# Designing a minibinder for a LysR-type helix-turn-helix protein

The target was an HTH LysR-type domain-containing protein from unclassified Candidatus Hydrogenedentes.

Target sequence: MHLKVSVRIIDSKGRRVFGDGIAELLMLVEETGTIASAARSMNMAYSKAWKIIRNFERALGKKALHCEKGGRKKGSAILTPDAKRLLKTFISTRKNCISFVKKSEKSLLAYFKR

Starting minibinder: DEEEYEDENYGTLYLPDGEPVAIEFTSPTTAIVRFDDGSEKTITFPPSVIEKLRKAAKKPAKITPNSPYLTEEEARAFLEALDQ

This is the structural model for those sequences.
């Protein structure tokens, strides 16, 4: 038995605008340079990956990706500075939440030991 | 399942060289095409062409002069719009 921590950013209508799935997708895009490779790594349809990115951009009010090189043949998708900053902060926040939970987990789970 | 969300405004097309693009239909006459390198382009076409693109994006289809749904002229115009 263990505690699980999930951090999500929720808009005023209760919709998820950021979380672990979107974070993983963005990290894979940064790593691979293409959305197709990132989506494939997550076993995700290509159009779904773009919909997730677009929904995140709409919530952010800014673009999440830009092309490092012009033209369709040789460009690479990379995160914008705004997207990188948010991703970095989210990862750090999640890490801190996990660390806090680990310090308290034993005490809380002790109620389930009989 | 997360794929149960139906969104008729999103789809995938393939360019003649096999490159995938995402297409988001934003109005009866406009769409945003998003390239695999992170760039994008807004296109504008008559509603009849937009509806043909919607059908193509659901297969998904490869857009060539012989592509399904689109006439040769329509397919060439689409590809030229992406090169502007």
């Amino acid at each position: 038995m263990h505690l699980k921590v999930s951090v999500r950013i929720i808009d005023s209508k209760g919709r998820r605008v950021f979380g672990d799935g979107i974070a993983e997708l963005l990290m894979l895009v940064e790593e691979t340079g293409t959305i197709a490779s990132a989506a494939r790594s997550m076993n995700m349809a290509y159009s779904k990956a773009w919909k997730i990115i677009r929904n995140f951009e709409r919530a952010l009010g800014k673009k999440a990706l830009h092309c490092e090189k012009g033209g369709r043949k040789k460009g690479s998708a990379i995160l914008t500075p705004d997207a990188k900053r948010l991703l970095k902060t989210f990862i750090s926040t999640r890490k801190n939440c996990i660390s806090f939970v680990k310090k308290s987990e034993k005490s809380l789970l002790a109620y389930f030991k009989r | 399942d997360e794929e149960e969300y139906e969104d008729e405004n999103y789809g995938t097309l393939y360019l003649p060289d096999g490159e995938p693009v995402a297409i988001e239909f934003t109005s009866p006459t406009t769409a945003i095409v998003r390239f695999d390198d992170g760039s994008e382009k807004t296109i504008t076409f008559p509603p009849s062409v937009i509806e043909k693109l919607r059908k193509a994006a659901k297969k998904p289809a490869k857009i060539t002069p012989n592509s399904p749904y689109l006439t040769e002229e329509e397919a060439r115009a689409f590809l030229e719009a992406l090169d502007q």

Every structure and outcome here was computed from a modeled interface, and none was measured.

## The binder's sheet and the loop at 36 and 37

The first mutant, T12->L/P20->T/R34->Y, was a poorer predicted binder than the starting design. Originally, T12 hydrogen-bonded to the backbone of target S47, P20 rested on target Y46, and R34 lay against target W50 and R54. Tyrosine removed a positive charge near R54, but leucine could not supply threonine's hydrogen bond. The mutant could not be placed reliably, and the starting design was kept.

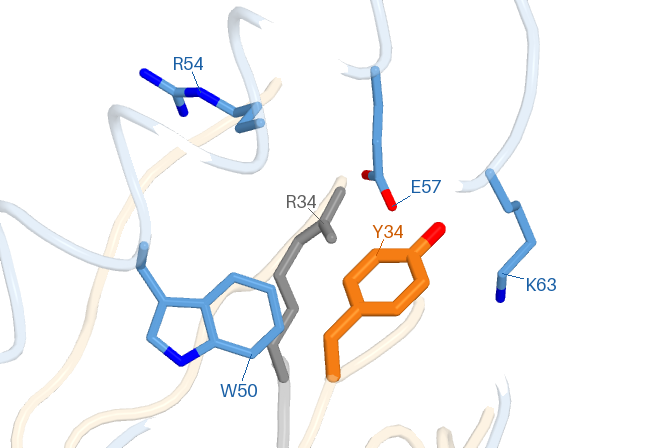
R34->Y near target W50, R54, E57 and K63, with the old side chain gray, the new one orange and target residues blue. Dashes in these pictures mark polar contacts in a single prediction; the text follows the consensus of the predictions, so the two can differ.

D37->N alone was expected to help. The loop aspartate had sat against target C67, G75 and S76. Asparagine kept the backbone hydrogen bond with target A77 and added bonds to the backbone of G71, R72 and K74. Its amide can donate hydrogen bonds to carbonyls, which a charged aspartate cannot, and that probably suited this glycine-rich target loop. The mutant became the working design.

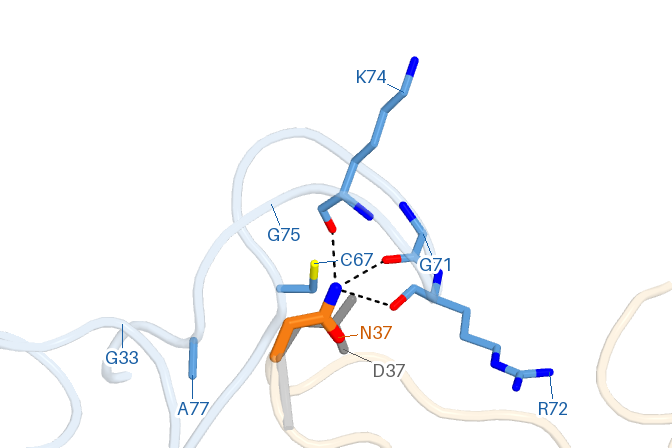
D37->N with target C67, G71, R72, K74, G75 and A77.

Next came Y5->N/Y10->Q/D36->N, predicted to be damaging. Y5 had only grazed target K51, while Y10 leaned on target W50 and R54. D36 had hydrogen-bonded to the backbone of target I35 and A36 at the start of a helix, where exposed NH groups favor a negative charge. Neutralizing it may have mattered, but no dependable pose emerged, and two aromatic rings had gone too.

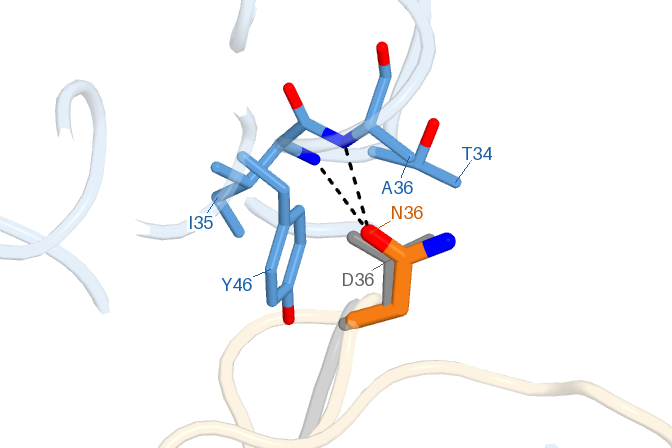
D36->N beside target T34, I35, A36 and Y46.

The working design also stayed in place after E3->F/E19->Y/P20->L, which was expected to hurt. Position 3 remained marginal, brushing target K48 instead of K51. Y19 exchanged a salt bridge with target R72 for contact with K73, and L20 still touched target Y46 but lacked the backbone hydrogen bond. The added hydrophobic surface apparently did not repay those polar losses.

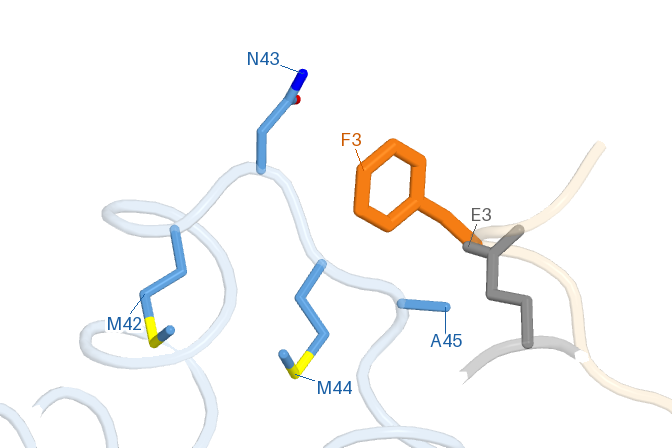
E3->F near target M42, N43, M44 and A45, with the old binder overlaid on the new pose.

## Around target C67 and R72

Y10->A/S39->Y/P60->E gave a better predicted binder. Alanine at 10 gave up target W50 but still touched R54. S39 had reached only target C67, whereas the broad tyrosine ring also covered G71 and R72. E60 added a hydrogen bond to target S47, where proline had made no lasting contact. Either gain could have contributed, and all three substitutions entered the working design.

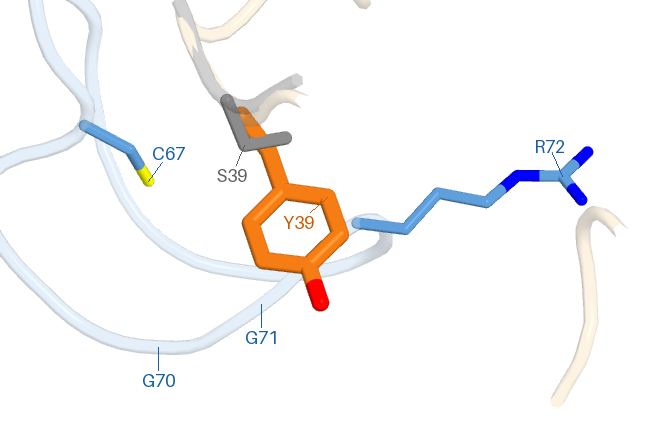
S39->Y with target C67, G70, G71 and R72.

D1->I/Y39->M was predicted to be damaging and was dropped. Isoleucine lost the faint contacts D1 had with target R8 and R16. Methionine touched the same three target residues as Y39, so the contacts offered little explanation. A flat ring may fit against glycine and arginine better than a flexible chain does.

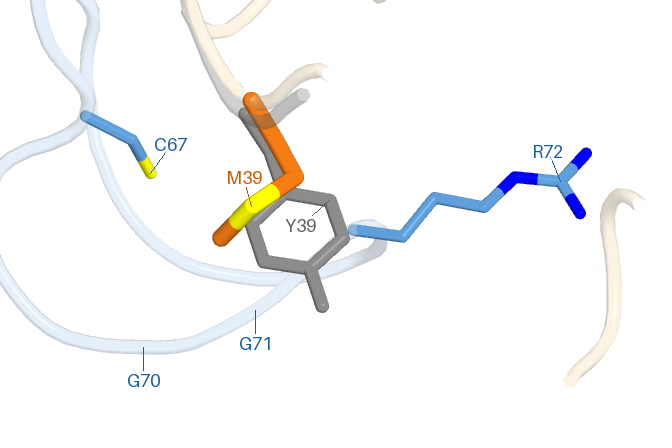
Y39->M with target C67, G70, G71 and R72.

On its own, E19->K made a poorer predicted binder. The glutamate had formed a salt bridge with target R72, and lysine found no stable partner. Reversing the charge beside this basic loop was the likely cost, so E19 stayed.

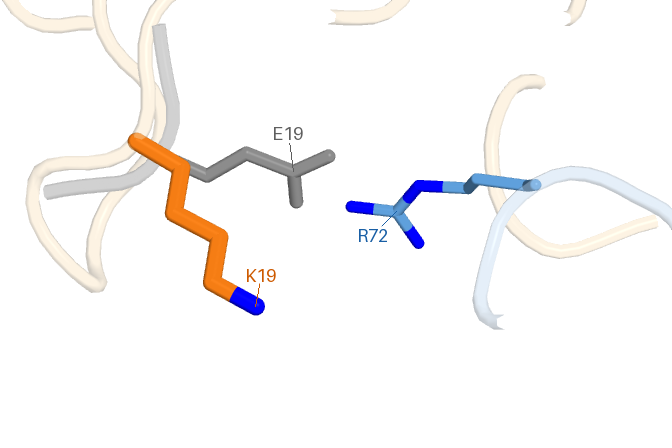
E19->K beside target R72.

K58->R, in the binder's second helix, was predicted to be tolerated, with no real gain. Neither side chain held onto the target. Binder N37 picked up a contact with target S76, but the working design was left as it was.

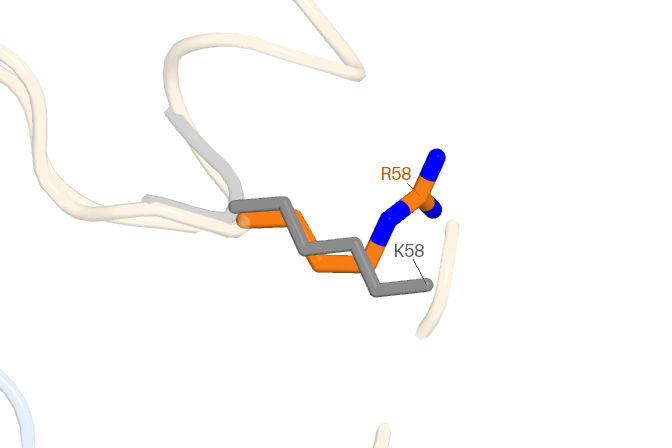
Binder K58->R, with no target residue close enough to show.

Y5->E/D36->N/G38->W was expected to hurt badly, and it yielded no trustworthy complex. Y5 had been peripheral, but D36 again lost its charge beside target I35 and A36. G38 had skimmed target H66, C67 and A77, and tryptophan may have been too bulky for that spot, or for the binder's own backbone shape.

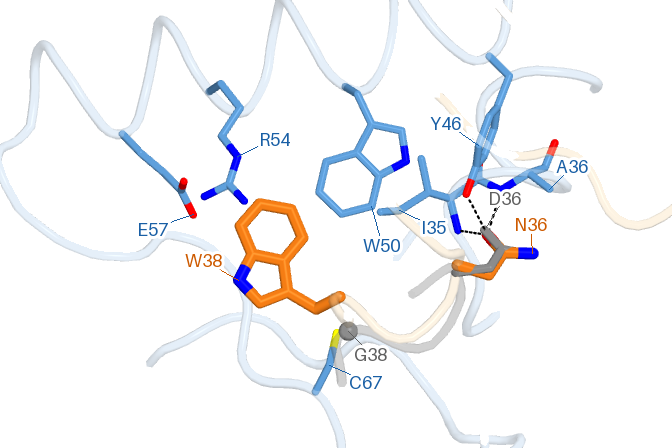
D36->N and G38->W with target I35, A36, Y46, W50, R54, E57 and C67.

## The rim and the central loop

E40->D/A57->G was predicted to be advantageous and became the working design. The shorter acid kept the salt bridge with target K63, and binder position 57 made no persistent contact in either form. Elsewhere, binder D1 and E2 engaged target R16 and G21, and binder R34 was no longer close to the like charge of target K63. These indirect shifts could not be assigned to either substitution.

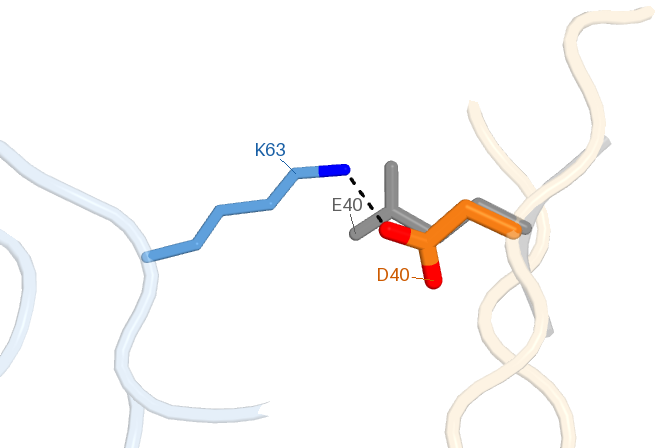
E40->D beside target K63.

Predicted binding changed little with E4->D/K59->G/E80->R, which was not kept. D4 lost the contact E4 had with target K48, and positions 59 and 80 stayed off the interface. Binder E2 and E3 also shed contacts, suggesting that those links contributed little.

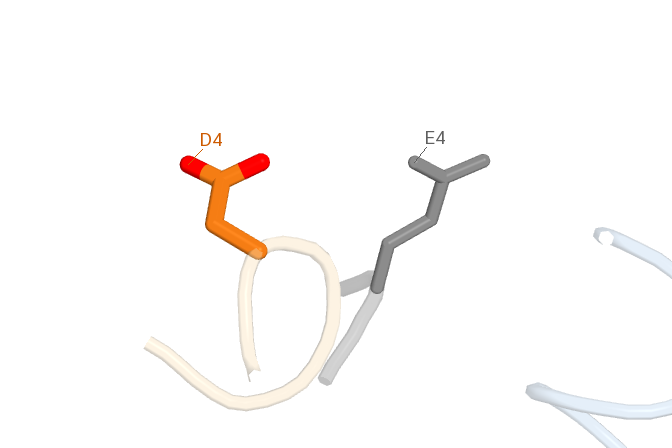
E4->D, with the old binder overlaid on the new pose and no target residue close enough to show.

Y5->W/L15->Q/N37->Q was a much poorer predicted binder, with no reliable placement on the target. Y5 had by then settled against target R58, and L15 had just brushed target R72. Glutamine retained the amide of N37 but added a carbon, which may have carried it past its backbone partners at target G71, R72 and K74. The other two substitutions could also have been responsible.

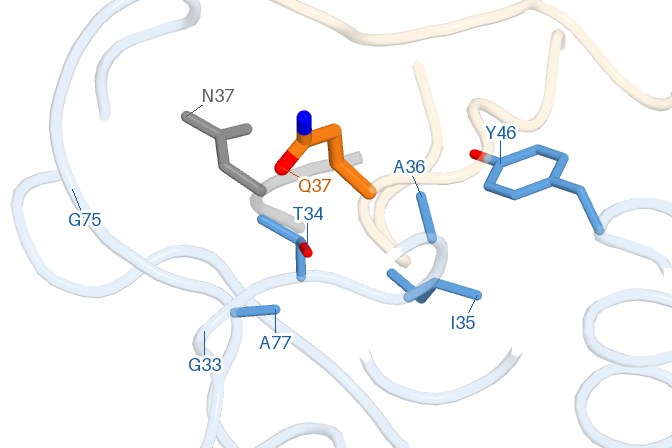
N37->Q near target G33, T34, I35, A36, G75 and A77, with the mutant overlaid on the earlier pose.

E4->V/E24->Y/D36->M was also predicted to be very damaging. V4 touched target K51 as well as K48, and Y24 stayed against target R54 while removing a negative charge near E57. M36 preserved the packing and the backbone-to-backbone bond with target I35, but lost the side-chain hydrogen bonds to I35 and A36. Filling that space was seemingly not enough, although binder P20 also lost its bond to target Y46.

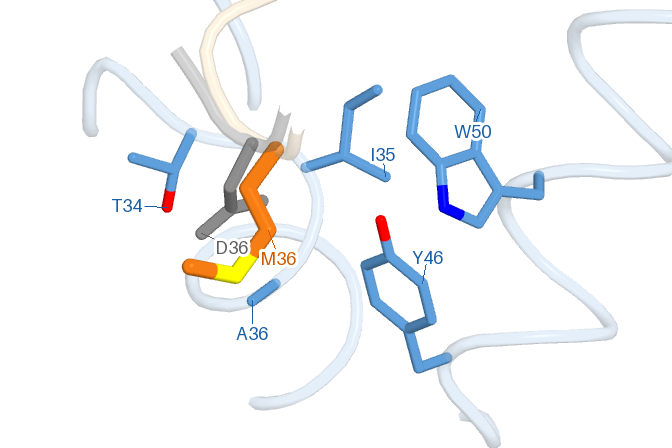
D36->M with target T34, I35, A36, Y46 and W50.

Tried alone, E80->R was expected to make no real difference. Neither residue at this position in the binder's third helix engaged the target, which probably explained why a charge reversal was tolerated. E80 was retained.

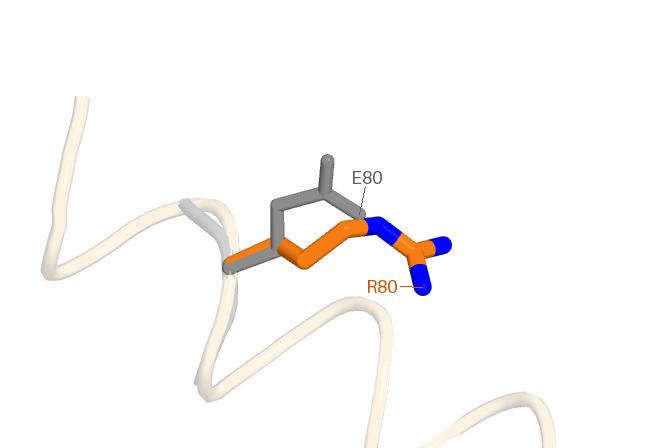
E80->R, with no target residue close enough to show.

A large predicted loss followed D1->A/F35->D/E60->S, and the binding geometry became uncertain. D1 had made a backbone hydrogen bond to target R16, F35 had lain against target R72, and E60 had bonded to target S47. An acid near arginine might look attractive, but removing the phenylalanine ring may have weakened both the interface and the binder's fold. Serine may also have been too short to reach S47.

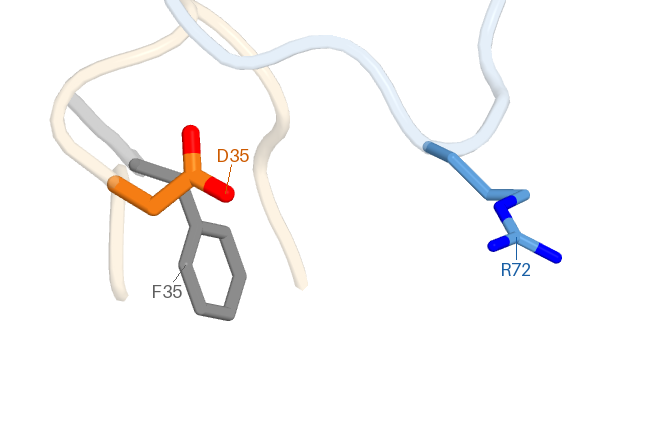
F35->D beside target R72.

E24->D/G38->A/Y39->M produced a far poorer predicted binder that sat in a shifted pose. D24 no longer reached target R54. A38 lost glycine's backbone hydrogen bond with target C67 and only grazed R72, while M39 lost the whole patch Y39 had covered. Methionine had held that patch in an earlier mutant, hinting that the changes at 24 or 38 helped dislodge it.

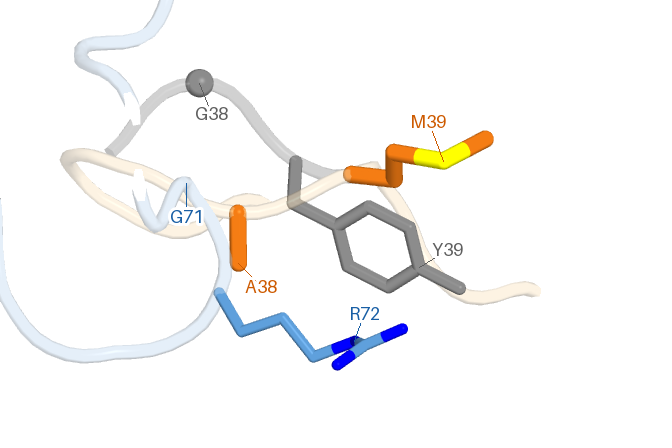
Y39->M and G38->A near target G71 and R72, with the old binder overlaid on the new pose.

## The first helix and target K51, R54 and R58

D7->A/V21->F/I43->L was expected to help, and it became the working design. Alanine gave up a salt bridge with target R58, position 21 still only skimmed target Y46, and position 43 stayed away from the target. The gains lay along the binder's first helix. E2 left target G21 for N55, E3 formed a salt bridge with target K51, and E6 also met K51. That rearrangement plausibly brought the benefit, though its cause was not isolated.

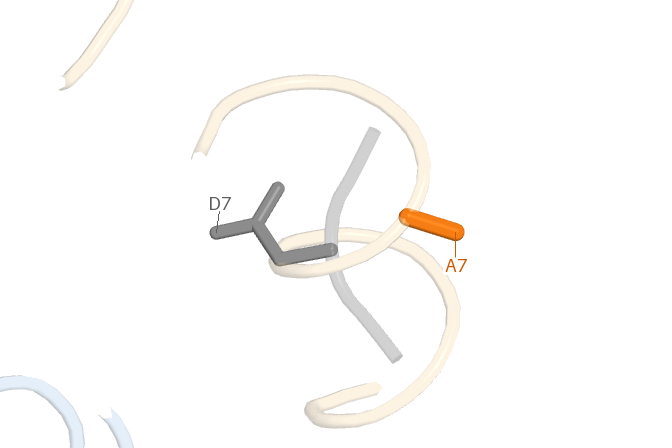
D7->A, with the old binder overlaid on the new pose and no target residue close enough to show.

Y5->D/E6->Q/D36->H was expected to hurt severely. D5 traded contact with target R58 for a salt bridge with K51, while neutral Q6 lost the bridges to target R54 and R58. H36 added contact with target Y46 but, like methionine, lacked aspartate's side-chain bonds to I35 and A36. Two polar anchors had thus been lost together.

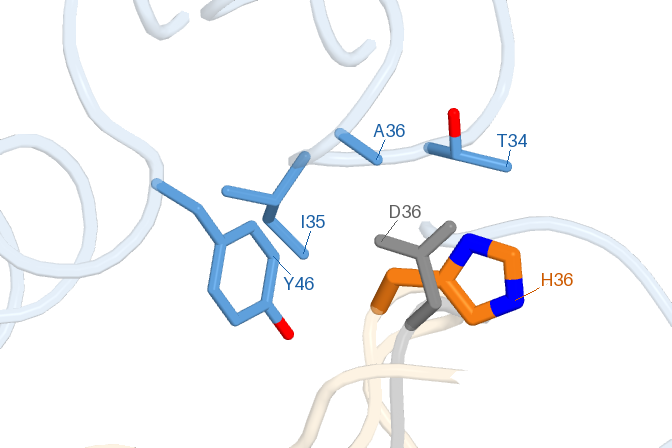
D36->H with target T34, I35, A36 and Y46.

A10->Y/E24->D was a poorer predicted binder, even though Y10 made fuller contact with target R54 and D24 formed a salt bridge with it. Binder E2, E3 and E6 lost their contacts with target N55 and K51. The restored ring may have crowded the first helix, and the mutant was set aside.

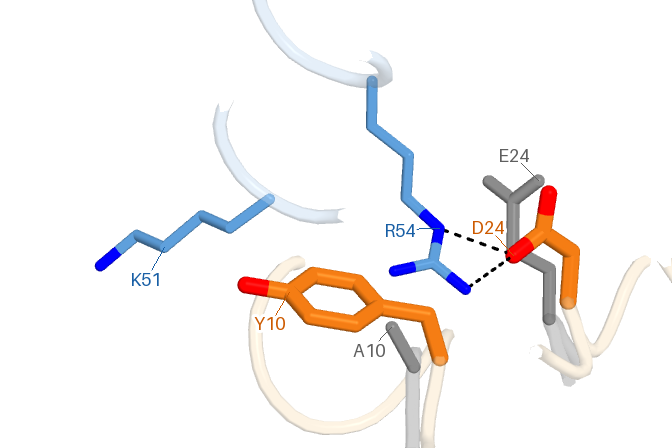
A10->Y and E24->D with target K51 and R54.

## What this target wants from a binder

The best design came from the D7->A/V21->F/I43->L mutant, which also carried D37->N, Y10->A/S39->Y/P60->E and E40->D/A57->G. It was a far better predicted binder than the start, with a confidently modeled interface.

Final minibinder: DEEEYEAENAGTLYLPDGEPFAIEFTSPTTAIVRFDNGYDKTLTFPPSVIEKLRKAGKKEAKITPNSPYLTEEEARAFLEALDQ

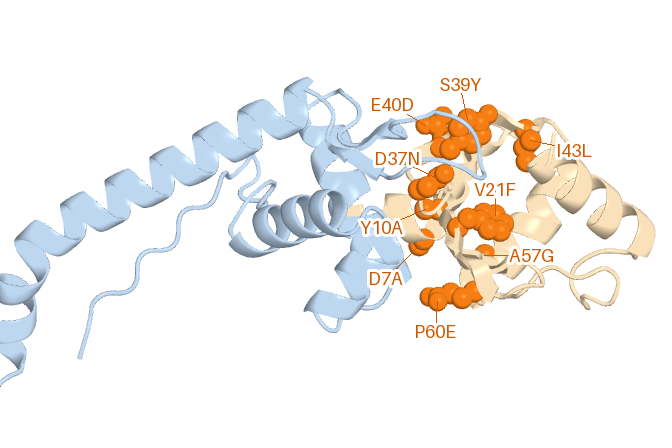
The final complex, with the target pale blue, the binder pale orange and side chains that differ from the start as orange spheres.

The predictions favored short polar side chains that bond to the target's backbone: aspartate at binder 36 for target I35 and A36, and asparagine at 37 for target G71, R72 and K74. The asparagine's benefit was shown in isolation. Every mutant replacing D36 fared worse, though each carried other substitutions. Beside this pair, the favored pattern was glycine at 38 and aromatic rings at 35 and 39, lying against target R72.

Acids suited the target's basic surface, with binder E19 and D83 facing target R72, D40 facing K63, E3 facing K51, and E6 facing R54 and R58. Binder E60 bonded to target S47, and binder R34 paired with target E57. Binder T12 and P20 covered target Y46, while A22 and R34 covered W50.

The predictions argued against a positive charge at 19 and, less directly, against removing the acid at 6 or 36, lengthening 37 or enlarging 38. Swaps at binder 58 and 80, away from the interface, offered nothing. A new contact was no assurance of better predicted binding when existing ones were lost along with it.